# Tuning an antibody against the SMARCAL1 HARP domain

The target is a HARP domain from Xenopus tropicalis SMARCAL1, in full SWI/SNF-related matrix-associated actin-dependent regulator of chromatin subfamily A-like protein 1. The site covers one face of a helix and the neighboring strands and loops, and the binder is an antibody Fv.

Target sequence: ASGATRGRCVKHAESRFRVEVGYSAELIALFKTIPSKNYDPATKMWNFGLEDYASLMSEVQQLQSVELKALE

Starting antibody: VH: QVQLVQSGAEVKKPGASVKVSCKAFGYTFTDYLMHWVRQAPGQGLEWVGWISPKSGTTRYAQKFQGRVTMTRDTSISTAYMELSRLRSDDTAVYYCARDYITEDESKFDYWGQGTMVTVSS VL: DIQMTQSPSSVSASVGDRVTIACQASQSVIYFLNWYQQRPGKAPQLLIYKASSLQSGVPSRFSGSGSGTDFTLTINSLQPEDFATYYCQQEWSAETTFGGGTKLEIK

Folding the sequences together gives this model.
Amino acid sequence: ASGATRGRCVKHAESRFRVEVGYSAELIALFKTIPSKNYDPATKMWNFGLEDYASLMSEVQQLQSVELKALE
Amino acid sequence: QVQLVQSGAEVKKPGASVKVSCKAFGYTFTDYLMHWVRQAPGQGLEWVGWISPKSGTTRYAQKFQGRVTMTRDTSISTAYMELSRLRSDDTAVYYCARDYITEDESKFDYWGQGTMVTVSS
Amino acid sequence: DIQMTQSPSSVSASVGDRVTIACQASQSVIYFLNWYQQRPGKAPQLLIYKASSLQSGVPSRFSGSGSGTDFTLTINSLQPEDFATYYCQQEWSAETTFGGGTKLEIK
């Protein structure tokens, strides 16, 4: 079996999405490279501006250890 | 019981390359990022980069881009850092450090003992 | 790059004293801020993570405070083994950076 960590991108607010995913050190390290990154301590989730959506998804595919379901 | 054990000291001439190893014990090697940090004699700490043992993905500090290569061998739980085209100001102790990283934490909780690399003619 | 500025660069104190060390970030790191102790000839050791959380096994005389750009490490009732250099580190950005260090000397 692949063993990839799975998650999804979800609408967070107008012009923003958040990532719902299980633990992944690689993914969190990737989040830190995203210019529009924001972290919400109350929910322990990261959210990003839609302007960074395409680049985030492209970088995640290159990790090979994480699969994110695209925004609906 | 987590331990990071590094290879021994190296003496190199300018223009050469050095490859330092870091063997991990007491935890699942592929679950944590491995960072490299150096410290010139009498100086502070300088981040070099990290490698993900799981995927082999790397990120290097811009200062080292083009001169550093980080690799790993998951079958022996060992990370490597190779620095090329050495100059005298690369003389430093090189540390590996495990990054304990979650959604809301990021910390270097275990460090190797350090590997002294001396570059002199 | 986020620059981390520590002050003072060195401090002399006596056993039993209370010592504070400051760390300032050039932009907000929220609370992604760690403190390390480095004794002479040894690797750094983690003391405080997430600005104020004490790492397991670290004596309670160490404490951290602050958020955003201004952070403080406090050592209450200084002990002889606390003679060391202390570094702050931010982990908010992809390129983690360390402060320049504060050398604590025993009078």

HC and LC mark the antibody's heavy and light chains, each numbered sequentially rather than by an antibody scheme. All structures and binding changes here come from computational modelling of the interface, not from measurement.

At the start, CDR-H1 and CDR-H2 sit against the target helix, which carries A25, E26, I28, A29, K32 and T33. CDR-H3 and the light chain also reach the target's aromatic strand residues Y39 and W46. Each step mutates the current lead, initially this starting antibody.

## Step 1: HC S52N/R59P/S106Y

In CDR-H2, HC S52 hydrogen-bonds to target E26 and HC R59 rests on target T33. In CDR-H3, HC S106 hydrogen-bonds to target K32. Predicted binding after these mutations is on par with that of the current lead, which stays.

HC N52 keeps its bond and HC Y106 lies against target I28 and K32, but HC P59 loses contact and HC S55 gives up a hydrogen bond to target E26. Gains and losses may cancel.

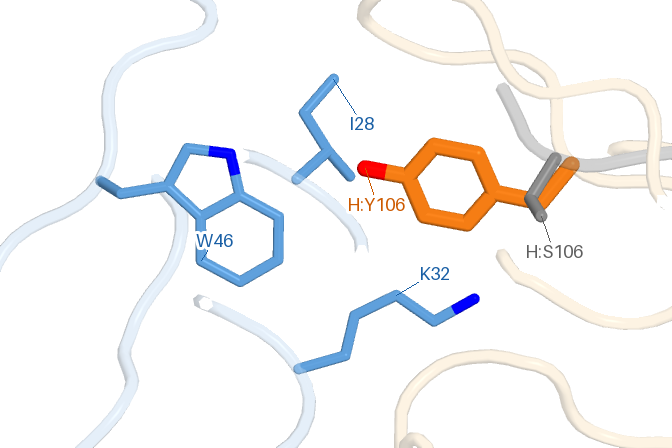
HC S106Y, with the old side chain in gray, the new one in orange, and target I28, K32 and W46 in blue. Each close-up shows one of several predicted models, with close polar atoms joined by dashes; only those that persist from model to model count as bonds in the text.

## Step 2: LC A94G

LC A94, in CDR-L3, touches target T33. With glycine here, the antibody is expected to bind slightly more tightly, and it becomes the current lead.

LC G94 trades that contact for a backbone-to-backbone hydrogen bond with target K32. Losing the methyl group probably lets the loop settle closer to the helix.

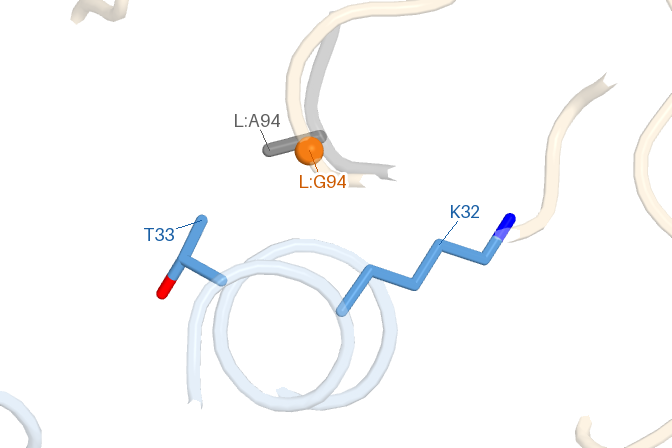
LC A94G beside target K32 and T33.

## Step 3: HC L33Y/S106G

In the current lead, HC L33 of CDR-H1 leans on target E26, and HC S106 hydrogen-bonds to target K32. This pair makes for a far worse predicted binder and is dropped.

HC Y33 meets target E26 and A29, while HC W50 and S52 lose their packing against those residues. HC G106 has no lasting contact, though LC E91 gains a salt bridge to target K32. The tyrosine may displace its neighbors, but the glycine could also loosen CDR-H3.

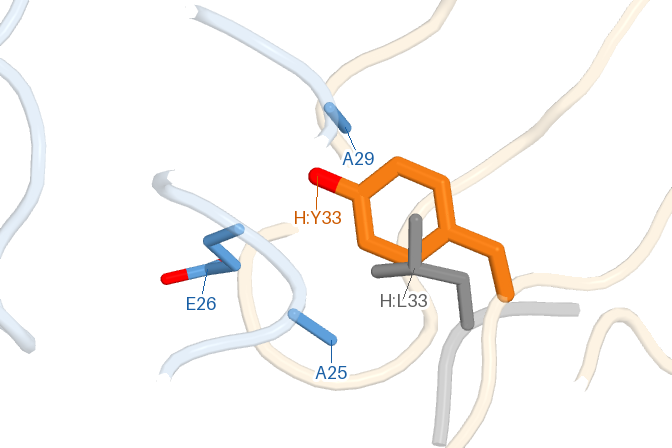
HC L33Y beside target A25, E26 and A29.

## Step 4: HC E103P and LC I30M

HC E103, in CDR-H3, makes a backbone hydrogen bond to target W46, while LC I30, in CDR-L1, has no stable partner. The mutant is predicted to be a slightly better binder, and both mutations carry forward.

HC P103 keeps the bond and adds packing against target I28, and LC M30 reaches target Y39. LC Y31 shifts from target P41 to Y39. The added nonpolar contact plausibly outweighs a lost salt bridge between HC D104 and target K44.

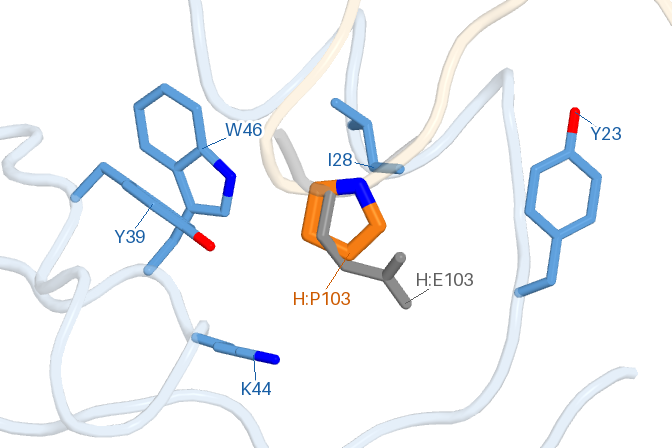
HC E103P among target Y23, I28, Y39, K44 and W46.

## Step 5: LC E91S

LC E91, in CDR-L3, holds target K32 through a backbone hydrogen bond. In the model, serine appears to be neutral, so the current lead stands.

LC S91 makes the same bond, which suggests the acidic side chain is dispensable. Elsewhere, target Y39 gains HC P103 as a partner but loses LC M30 and Y31.

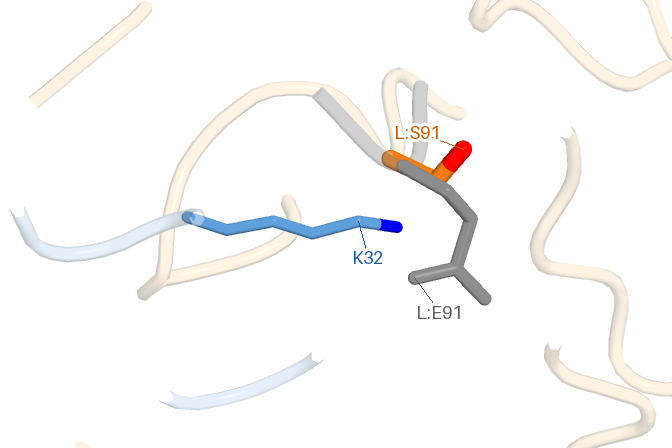
LC E91S beside target K32.

## Step 6: HC I101L and LC Y31F

HC I101, in CDR-H3, sits on target A25 and I28 and makes a backbone hydrogen bond to target Y23. LC Y31, in CDR-L1, touches target Y39. The result is computed to bind as tightly as the current lead and is not kept.

HC L101 loses the bond but extends to target A29, and LC F31 covers target Y39 and P41. Extra packing may offset the missing bond.

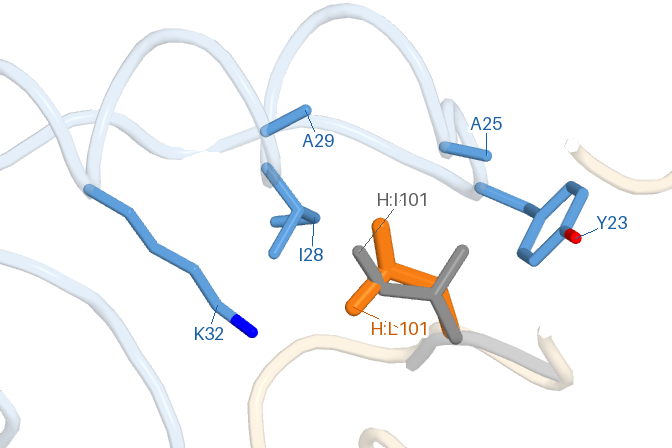
HC I101L among target Y23, A25, I28, A29 and K32.

## Step 7: HC L33Y/P103E

HC L33 now contacts target A25, while HC P103 touches target I28 and bonds to W46. Modelled binding after these mutations is far worse than that of the current lead, and neither is kept.

HC Y33 again meets target E26 and A29, and HC W50 and S52 again lose packing, while HC I101 comes off target A25. HC E103 makes its backbone bond to target Y39 instead of W46. Earlier leads carry this glutamate, so the tyrosine is the likelier culprit.

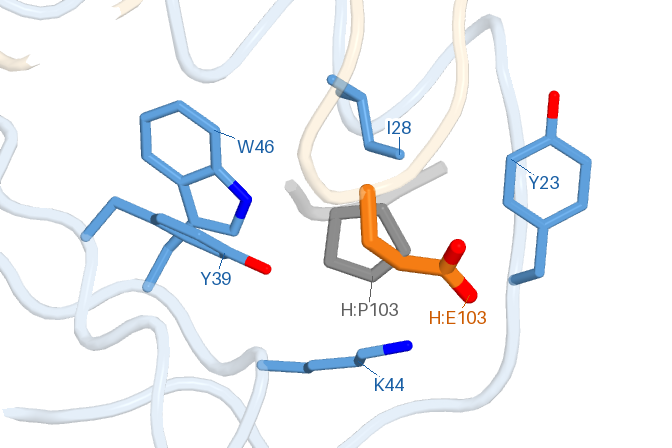
HC P103E among target Y23, I28, Y39, K44 and W46.

## Step 8: HC M34I/I101V

HC M34, in CDR-H1, has no consistent target contact, whereas HC I101 engages target Y23, A25 and I28. With these mutations, the antibody is expected to bind just as tightly, leaving the current lead in place.

HC I34 stays out of the interface. HC V101 loses the bond to target Y23 but still covers A25 and I28, so a smaller aliphatic side chain seems sufficient.

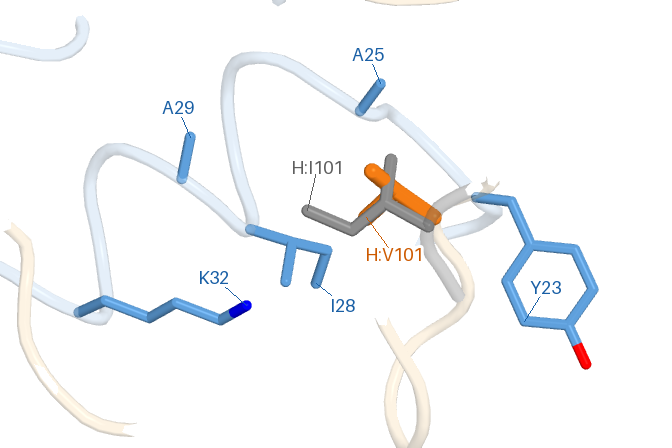
HC I101V among target Y23, A25, I28, A29 and K32.

## Step 9: HC R59N

In the current lead, HC R59 forms a salt bridge with target E59. Asparagine leaves predicted binding essentially unchanged and is not adopted.

HC N59 only grazes target T33. The salt bridge apparently adds little, as is common for charge pairs exposed to water.

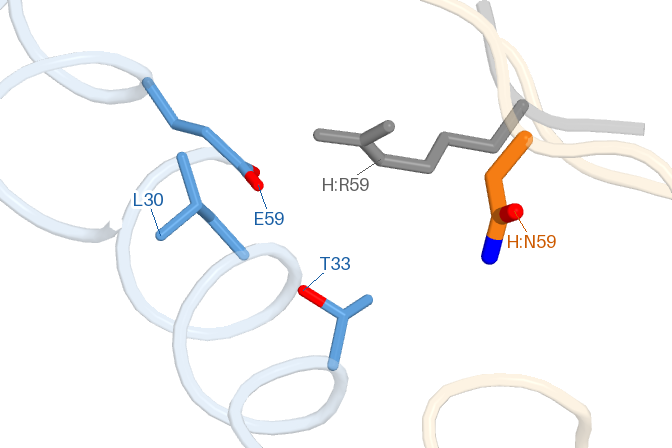
HC R59N near target L30, T33 and E59.

## Step 10: HC L33F

HC L33 rests against target A25. With phenylalanine, the antibody is predicted to be on par with the current lead, which stays.

HC F33 spans target A25, E26 and A29 without dislodging HC W50. However, hydrogen bonds from HC P103 to target W46 and HC S106 to target K32 disappear, perhaps cancelling the gain. The contrast with tyrosine suggests that the ring fits here and the hydroxyl does not.

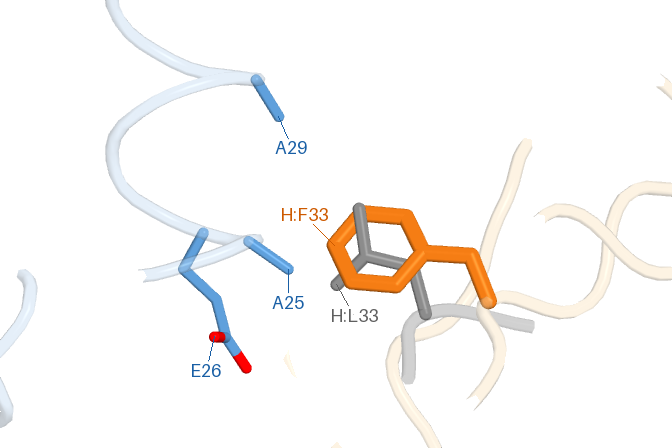
HC L33F beside target A25, E26 and A29.

## Step 11: HC L33I/D104T and LC Y31D

HC L33 touches target A25, while HC D104, in CDR-H3, and LC Y31 both touch target Y39. The combination appears neutral in the model and is set aside.

HC I33 moves to target E26 and A29, and HC T104 stays on target Y39. LC D31 and M30 come off that ring, but new packing of HC P103 against target Y39 and W46 may compensate.

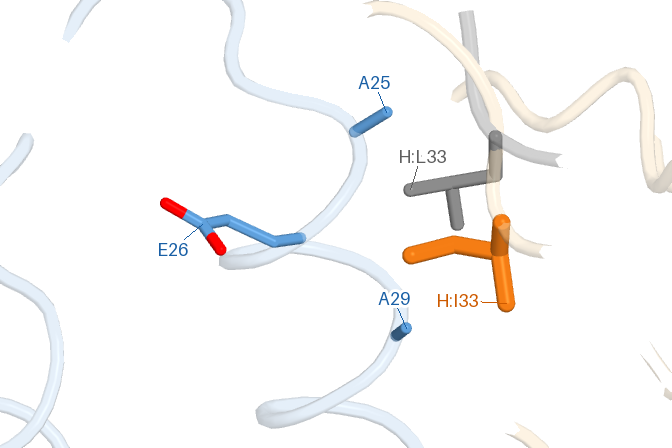
HC L33I beside target A25, E26 and A29.

## Step 12: HC S55H and LC M30V

HC S55, in CDR-H2, hydrogen-bonds to target E26, and LC M30 lies against target Y39. The resulting antibody is computed to bind more loosely than the current lead and is dropped.

HC H55 touches target E26 and S65 without the bond, which passes to HC T57. LC V30 falls short of target Y39, and LC Y31 and F32 lose it too. Either the bulkier histidine or the shorter valine could be responsible.

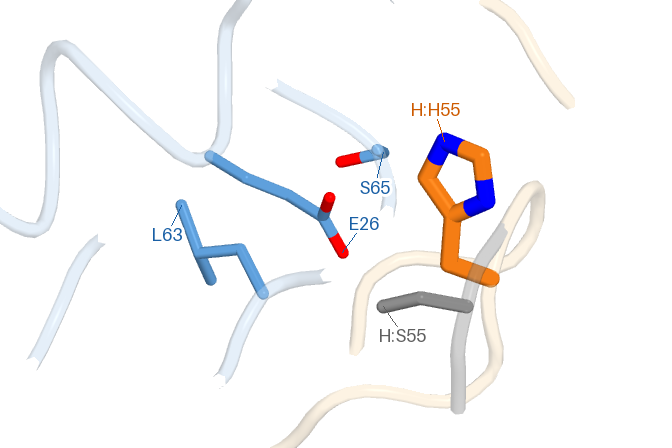
HC S55H near target E26, L63 and S65.

## Step 13: LC Y31L

LC Y31 sits against target Y39. Predicted binding with leucine matches that of the current lead, so the tyrosine stays.

LC L31 finds no lasting partner, and LC M30 and F32 also leave target Y39. The contacts do not explain why this costs so little.

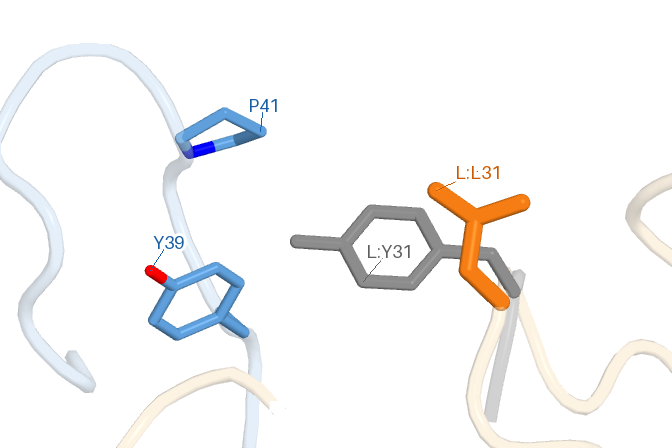
LC Y31L near target Y39 and P41.

## Step 14: HC L33F and LC Y31F/E91S

HC L33 touches target A25, LC Y31 touches target Y39, and LC E91 makes a backbone hydrogen bond to target K32. With these mutations, the antibody is expected to bind more tightly, and it becomes the current lead.

HC F33 spans target A25, E26 and A29, LC F31 covers target Y39 and P41, and LC S91 keeps its bond. HC Y100 and P103 gain contact with target Y23 and Y39, respectively, although HC S106 loses its bond to target K32. Each mutation looks neutral in an earlier step, alone or paired, so the benefit probably depends on combining them.

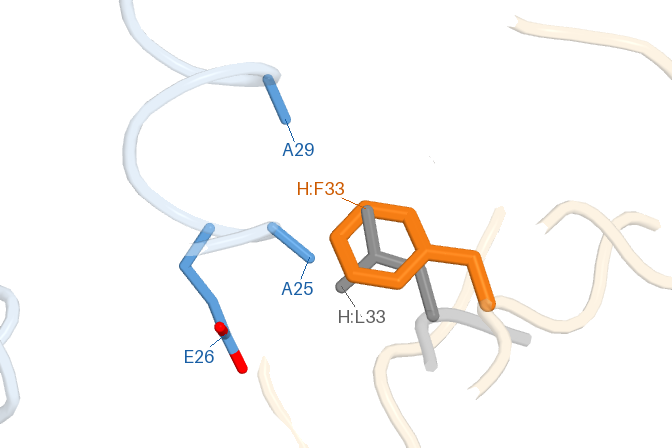
HC L33F with target A25, E26 and A29.

## The resulting antibody

The best design is the one from step 14, carrying HC L33F/E103P and LC I30M/Y31F/E91S/A94G. It is predicted to bind far better than the starting antibody, with a confidently modelled interface.

Final antibody: VH: QVQLVQSGAEVKKPGASVKVSCKAFGYTFTDYFMHWVRQAPGQGLEWVGWISPKSGTTRYAQKFQGRVTMTRDTSISTAYMELSRLRSDDTAVYYCARDYITPDESKFDYWGQGTMVTVSS VL: DIQMTQSPSSVSASVGDRVTIACQASQSVMFFLNWYQQRPGKAPQLLIYKASSLQSGVPSRFSGSGSGTDFTLTINSLQPEDFATYYCQQSWSGETTFGGGTKLEIK

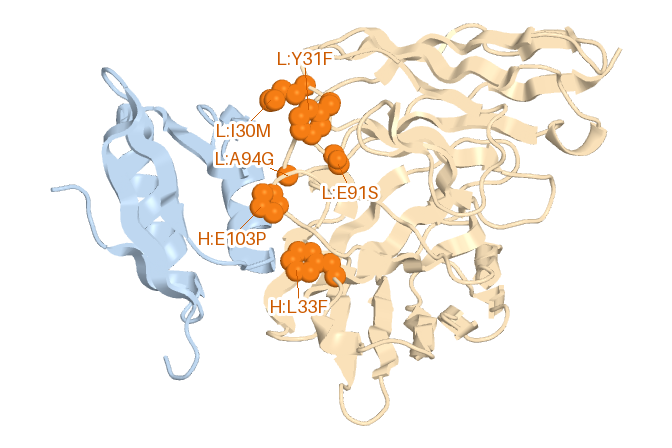
The final complex, with the target in pale blue, the antibody in pale orange and the mutated side chains as orange spheres.

## What this target wants

On the helix, the predictions favor nonpolar cover for target A25, I28 and A29. That means phenylalanine at HC 33 beside HC W50, and an aliphatic residue at HC 101, where isoleucine, leucine and valine all seem acceptable. Small hydrogen-bond donors at HC 52 and 55 suit target E26. Target K32 is held through backbone hydrogen bonds, with glycine favored at LC 94 and no charge needed at LC 91.

Around target Y39 and W46, the favored design offers a hydrophobic surface made of HC P103 and LC M30, F31, F32 and W92, though LC 31 tolerates variety.

The predictions argue most strongly against tyrosine at HC 33, and also against pairing HC S55H with LC M30V. They put little value on the salt bridge at HC 59, and they suggest that mutations which look neutral separately are worth trying together.